# Substitutions at an antibody interface with an actinomycete carrier domain

The target was a carrier domain-containing protein from Actinomycetes.

Target sequence: MTIGEAEQVTVEPTGDTVREWLRERVATHTGREPSGIADDVPLHRYGFDSLYAVTLCLEVEERFALPIEPTSVWDHPTVTRLTAFIEGQLAGA

Starting antibody Fv, numbered sequentially along each chain: VH: QVQLQESGAEVMKPGASVKISCKATGYHYTIDVFEWVKQRPGHGLEWIGEIIIKYRIIYYNEKFKGKATFTADTSSNTAYMQLSSLTSEDSAVYYCARTNNGNVYWGQGTTLTVSS VL: DIELTQSPATLSVTPGDSVSLSCRASQSAGKLLHWYQQKSHESPRLLIKYASELQSGIPSRFSGSGSGTDFTLSINSVETEDFGMYFCQQLFSINITFGGGTKLEIK

All structures were computer models, and all effects on binding were predicted from them rather than measured.

## CDR-H2 at target H44 and R45

The first mutant carried heavy-chain E50→Y, replacing a glutamate that hydrogen-bonded to target H44 and formed a salt bridge with R45. Predicted engagement was severely impaired, and the starting design remained the parent. The mutant could not be placed reliably on the target, possibly because a bulky, neutral ring could neither fit the site nor balance the arginine's charge.

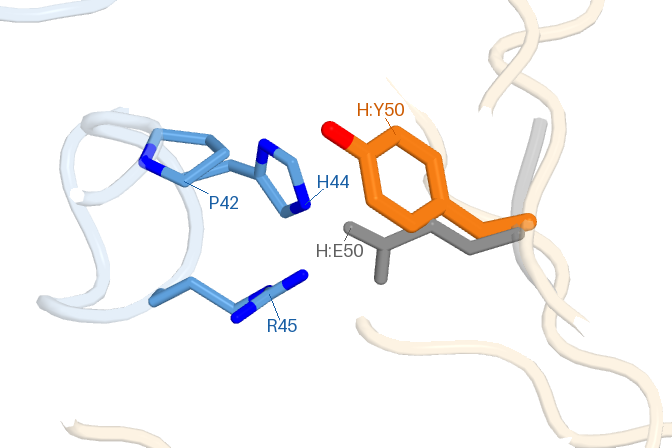
Heavy-chain E50→Y overlaid on the parent's pose near target P42, H44 and R45, with the old side chain gray, the new one orange and target residues blue. Each close-up shows one of several predicted models, with close polar atoms joined by dashes; a bond that most other predictions lack is treated as absent in the text.

## Loops facing target R32, Y46 and D49

Light-chain K31→D altered a CDR-L1 lysine with no stable target contact. This mutant was predicted to bind better and became the parent. The aspartate lay against target R32 and formed a salt bridge, so the gain probably came from exchanging a like charge for a complementary one. Heavy-chain I57 also picked up target P77.

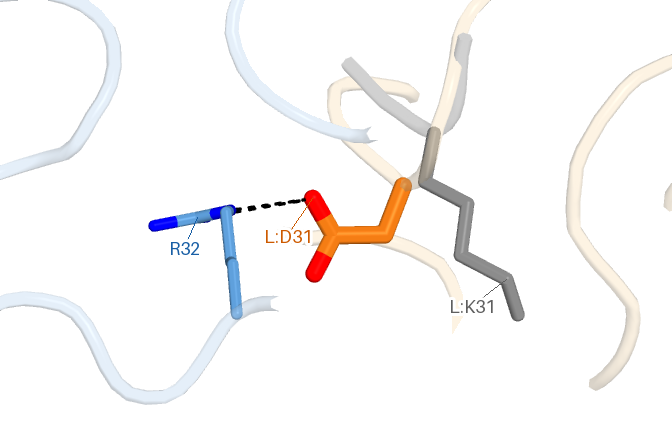
Light-chain K31→D beside target R32.

In CDR-H3, heavy-chain N101 only grazed target G47. Following N101→S, predicted binding was essentially unaltered, and the parent was retained. The serine brushed target G47 and D49, apparently engaging them no more usefully than asparagine could.

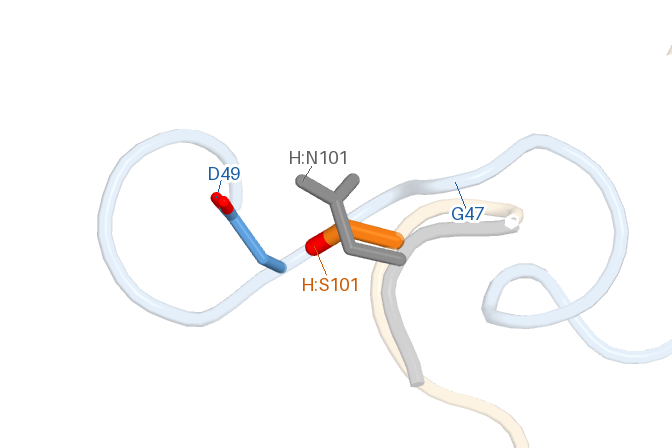
Heavy-chain N101→S with target G47 and D49.

Heavy-chain Y55→F was combined with light-chain L91→I/F92→N. The original residues rested, respectively, on target W74, on R45, and on G36, I37 and A38. Modelled engagement was preserved, and the parent stayed. Heavy-chain F55 and light-chain I91 kept their predecessors' contacts, including the latter's backbone hydrogen bond to target R45, whereas light-chain N92 only skimmed the surface. The lost aromatic packing seemed dispensable, at least in this combination.

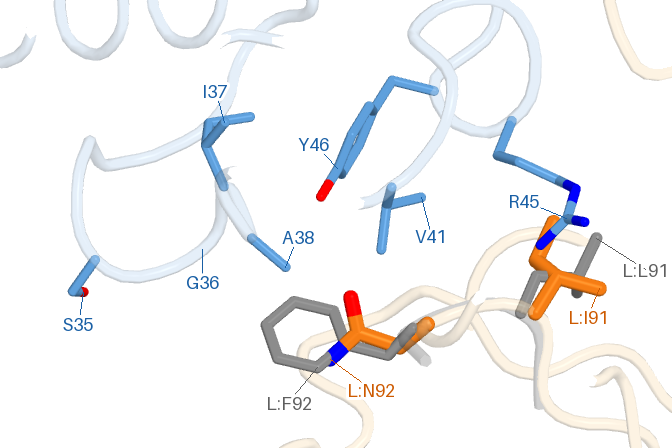
Light-chain L91→I/F92→N with target S35 to A38, V41, R45 and Y46.

Light-chain L32→S shortened a CDR-L1 leucine that lay against target Y46. The mutant was predicted to bind worse and was dropped. Serine scarcely reached the tyrosine, and light-chain L91 lost its backbone hydrogen bond to target R45, suggesting that the leucine both supplied nonpolar contact and steadied its neighbors.

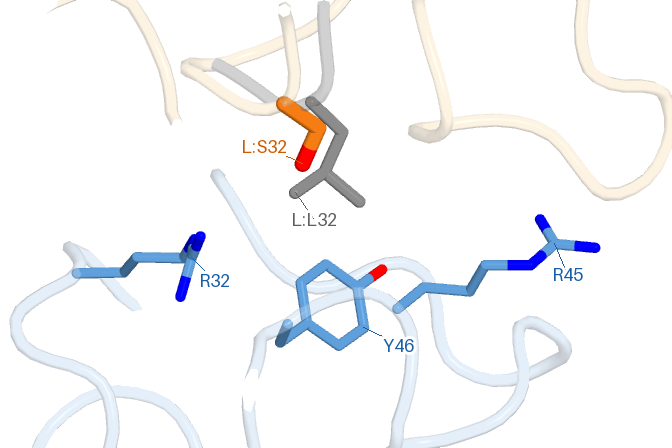
Light-chain L32→S with target R32, R45 and Y46.

Light-chain D31 packed against and paired with target R32. Following D31→E, computed binding was about the same, so aspartate was kept. Glutamate maintained the salt bridge without the packing, implying that charge mattered more here than length.

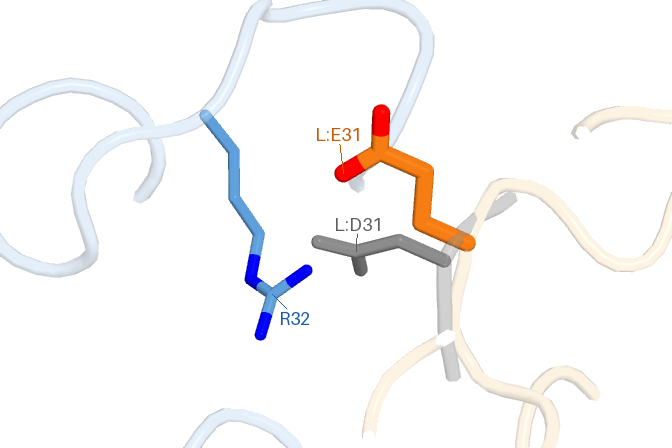
Light-chain D31→E beside target R32.

Heavy-chain N101→R returned to the asparagine at the edge of target G47. Predicted engagement was enhanced, and this mutant became the parent. Arginine lay along target D49 and formed a salt bridge, presumably through a reach and positive charge that asparagine and serine lacked. The gain came despite light-chain F92 leaving target G36 and I37.

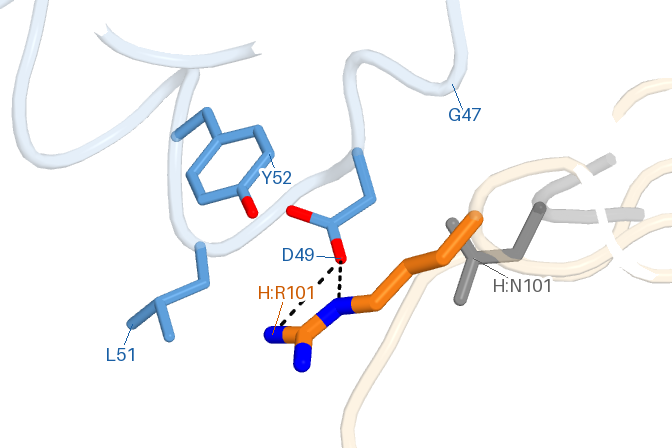
Heavy-chain N101→R with target G47, D49, L51 and Y52.

## The surfaces around target W74 and P42

Heavy-chain I31→F/I57→L was joined with light-chain F92→Y. Both isoleucines had touched target W74, and the phenylalanine had covered A38 and V41. The mutant was predicted to bind better, and all three substitutions entered the parent. Heavy-chain F31 spanned target D49, S50 and W74, heavy-chain L57 rested on P77, and light-chain Y92 kept the earlier contacts. Heavy-chain R101 additionally reached target Y52. Broader coverage by the new CDR-H1 ring was a plausible contributor, but no substitution was tested alone.

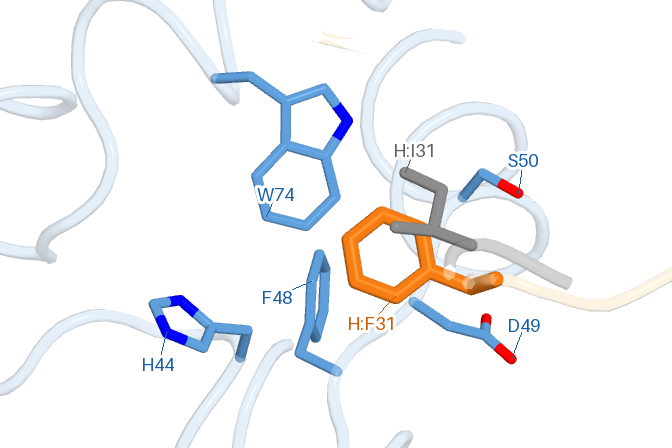
Heavy-chain I31→F with target H44, F48, D49, S50 and W74.

Another mutant combined heavy-chain K54→L with light-chain A29→V/I94→D. Only the isoleucine had stable contacts, lying on target P42 and hydrogen-bonding to R45 through its backbone. Following these substitutions, predicted binding was effectively unaltered, and none was adopted. Light-chain D94 kept the hydrogen bond but left the proline, light-chain V29 remained uninvolved, and heavy-chain L54 just grazed target S50. Heavy-chain F31 also lost target W74, without an evident penalty.

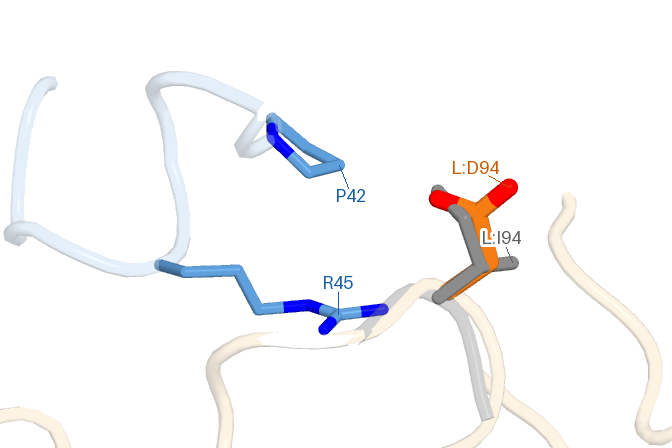
Light-chain I94→D with target P42 and R45.

Heavy-chain I52→V/K54→L was then paired with light-chain I94→D, this time also shortening the isoleucine that contacted target H44. Modelled engagement was preserved, leaving the parent in place. Valine still reached the histidine, so a smaller branched side chain appeared sufficient. The other substitutions behaved as before, and heavy-chain Y55 gained a hydrogen bond to target W74.

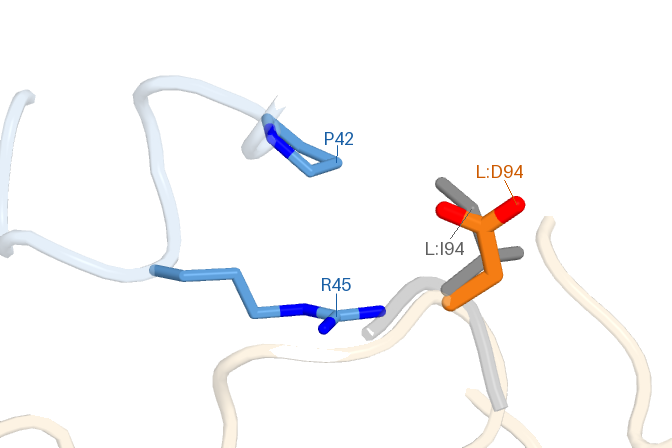
Light-chain I94→D, from the mutant containing heavy-chain I52→V, with target P42 and R45.

## The central loop of the target and its margins

Light-chain L32→F enlarged the leucine, which now lay among target V41, R45 and Y46. The mutant was predicted to bind worse and was discarded. Phenylalanine touched the same residues, so its own contacts did not explain the decline. Elsewhere, light-chain Y50 gained a hydrogen bond to the target Y46 backbone, but heavy-chain R101 lost target Y52 and light-chain I94 lost P42. The ring may have shifted the pose at a site better sized for leucine.

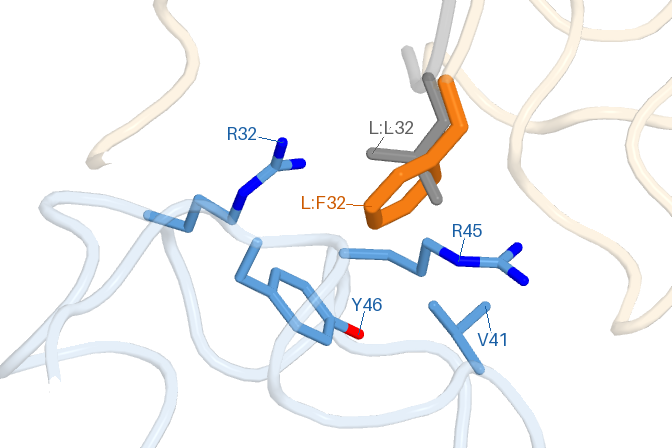
Light-chain L32→F with target R32, V41, R45 and Y46.

Heavy-chain R101→L with light-chain D31→N/L91→G replaced the salt-bridge partners of target D49 and R32, along with a leucine lying against R45. Following these changes, predicted binding was sharply reduced, and the parent stood. Heavy-chain L101 hardly met target D49, light-chain N31 had no lasting contact, and light-chain G91 kept only its backbone hydrogen bond. Losing the charge pairs was a likely cause, although it could not be separated from losing the leucine's packing.

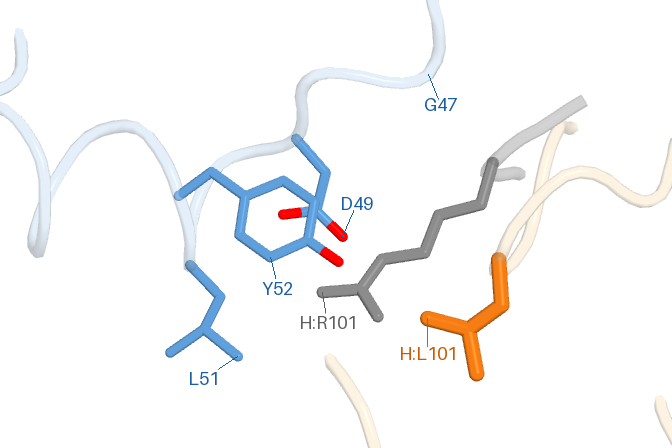
Heavy-chain R101→L with target G47, D49, L51 and Y52.

Light-chain I94→D was next made alone, removing the side chain that covered target P42. Predicted engagement was preserved, and isoleucine was retained. The backbone hydrogen bond to target R45 again survived, suggesting that this position contributed chiefly through its main chain.

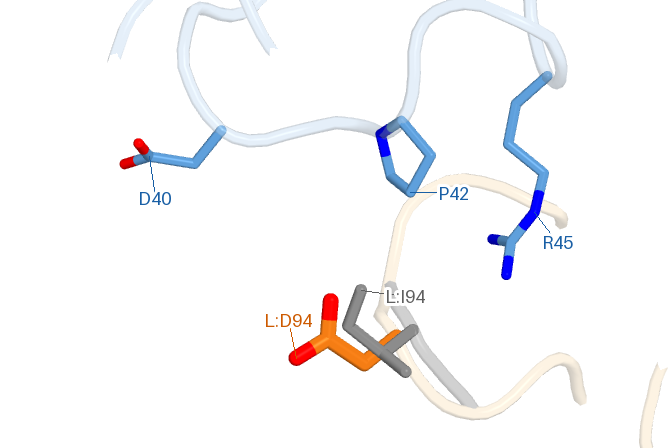
Light-chain I94→D with target D40, P42 and R45.

## CDR-H1 and CDR-H2

Heavy-chain H28→T changed a CDR-H1 residue with no persistent target contact. The prediction showed neither gain nor loss, and the parent was kept. Threonine made no stable contact either, consistent with a position outside the interface.

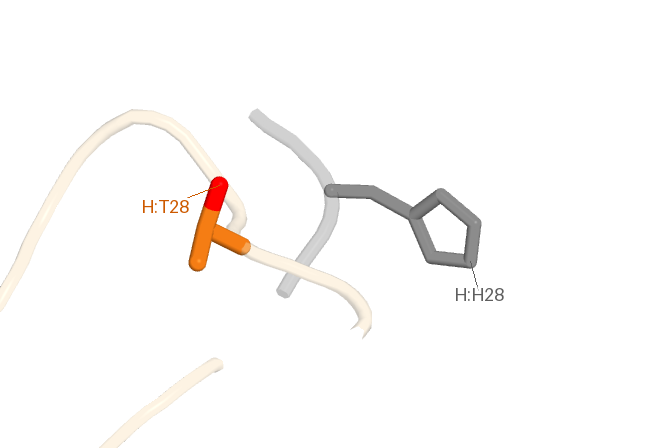
Heavy-chain H28→T, with the parent overlaid on the mutant's pose and no target residue near enough to draw.

Heavy-chain Y55→F/Y59→E was combined with light-chain S93→I. The first tyrosine had rested on target T71 and W74, the second on P42 and H44, and the serine's backbone had hydrogen-bonded to R45. Following these substitutions, modelled binding was greatly reduced, and the mutant was rejected. Heavy-chain F55 and light-chain I93 maintained their contacts, but heavy-chain E59 made no stable ones, and heavy-chain E50 no longer packed against target H44. Since Y55→F had been tolerated earlier, replacing the ring at heavy-chain position 59 with a charge was the leading suspect, though S93→I could not be excluded.

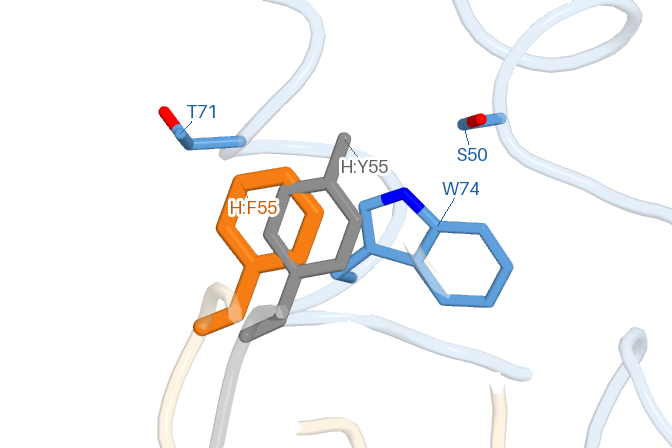
Heavy-chain Y55→F with target S50, T71 and W74.

Heavy-chain F31→M/Y55→M with light-chain D31→E replaced the rings flanking target W74 and the aspartate paired with R32. Predicted engagement was impaired, so the parent was retained. Heavy-chain M31 only brushed target S50, while M55 contacted S50 and W74 but not T71. Light-chain E31 did not hold target R32 this time, and light-chain E53 formed that salt bridge instead. Flexible methionines may have covered the surface less well than rings, but the individual effects were unresolved.

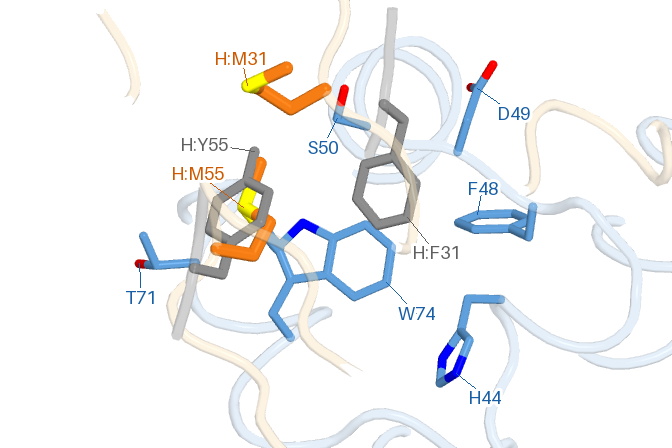
Heavy-chain F31→M/Y55→M with target H44, F48, D49, S50, T71 and W74.

## The resulting interface

The best design carried heavy-chain I31→F/I57→L/N101→R and light-chain K31→D/F92→Y. It had a confidently modelled interface and was predicted to bind far better than the starting antibody.

Final sequence: VH: QVQLQESGAEVMKPGASVKISCKATGYHYTFDVFEWVKQRPGHGLEWIGEIIIKYRLIYYNEKFKGKATFTADTSSNTAYMQLSSLTSEDSAVYYCARTNRGNVYWGQGTTLTVSS VL: DIELTQSPATLSVTPGDSVSLSCRASQSAGDLLHWYQQKSHESPRLLIKYASELQSGIPSRFSGSGSGTDFTLSINSVETEDFGMYFCQQLYSINITFGGGTKLEIK

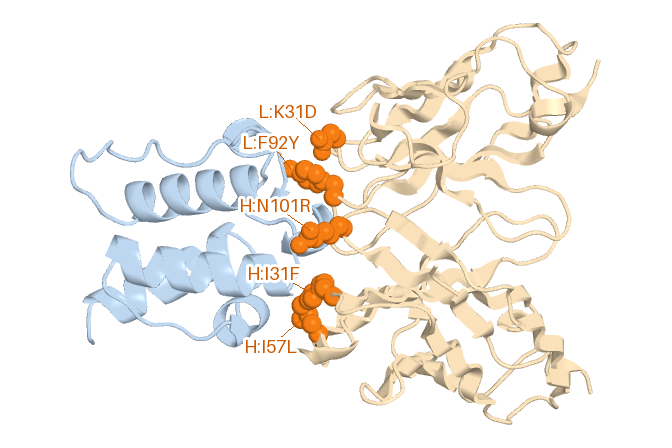
The final complex, with the target pale blue, the antibody pale orange and side chains differing from the start as orange spheres.

The predictions favored complementary charges at three sites: heavy-chain E50 against target R45 and H44, an acid at light-chain position 31 against target R32, and heavy-chain R101 against target D49. Target R45 was further held by the backbones of light-chain residues 91, 93 and 94 and by packing from light-chain L91 and I96, while light-chain Y50 hydrogen-bonded to the target backbone at R45 and G47.

Around these, the models favored a medium-sized aliphatic residue, leucine, at light-chain position 32 against target V41, R45 and Y46. On evidence from combined substitutions only, they also favored aromatic rings at heavy-chain positions 31 and 55 beside target W74, and at heavy-chain position 59 over target P42 and H44. Heavy-chain positions 28 and 54 and light-chain positions 29, 92 and 94 appeared more permissive. The changes to avoid, by these predictions, were tyrosine at heavy-chain position 50, a much smaller or larger residue at light-chain position 32, and combinations that removed the salt bridges or stripped the heavy-chain rings.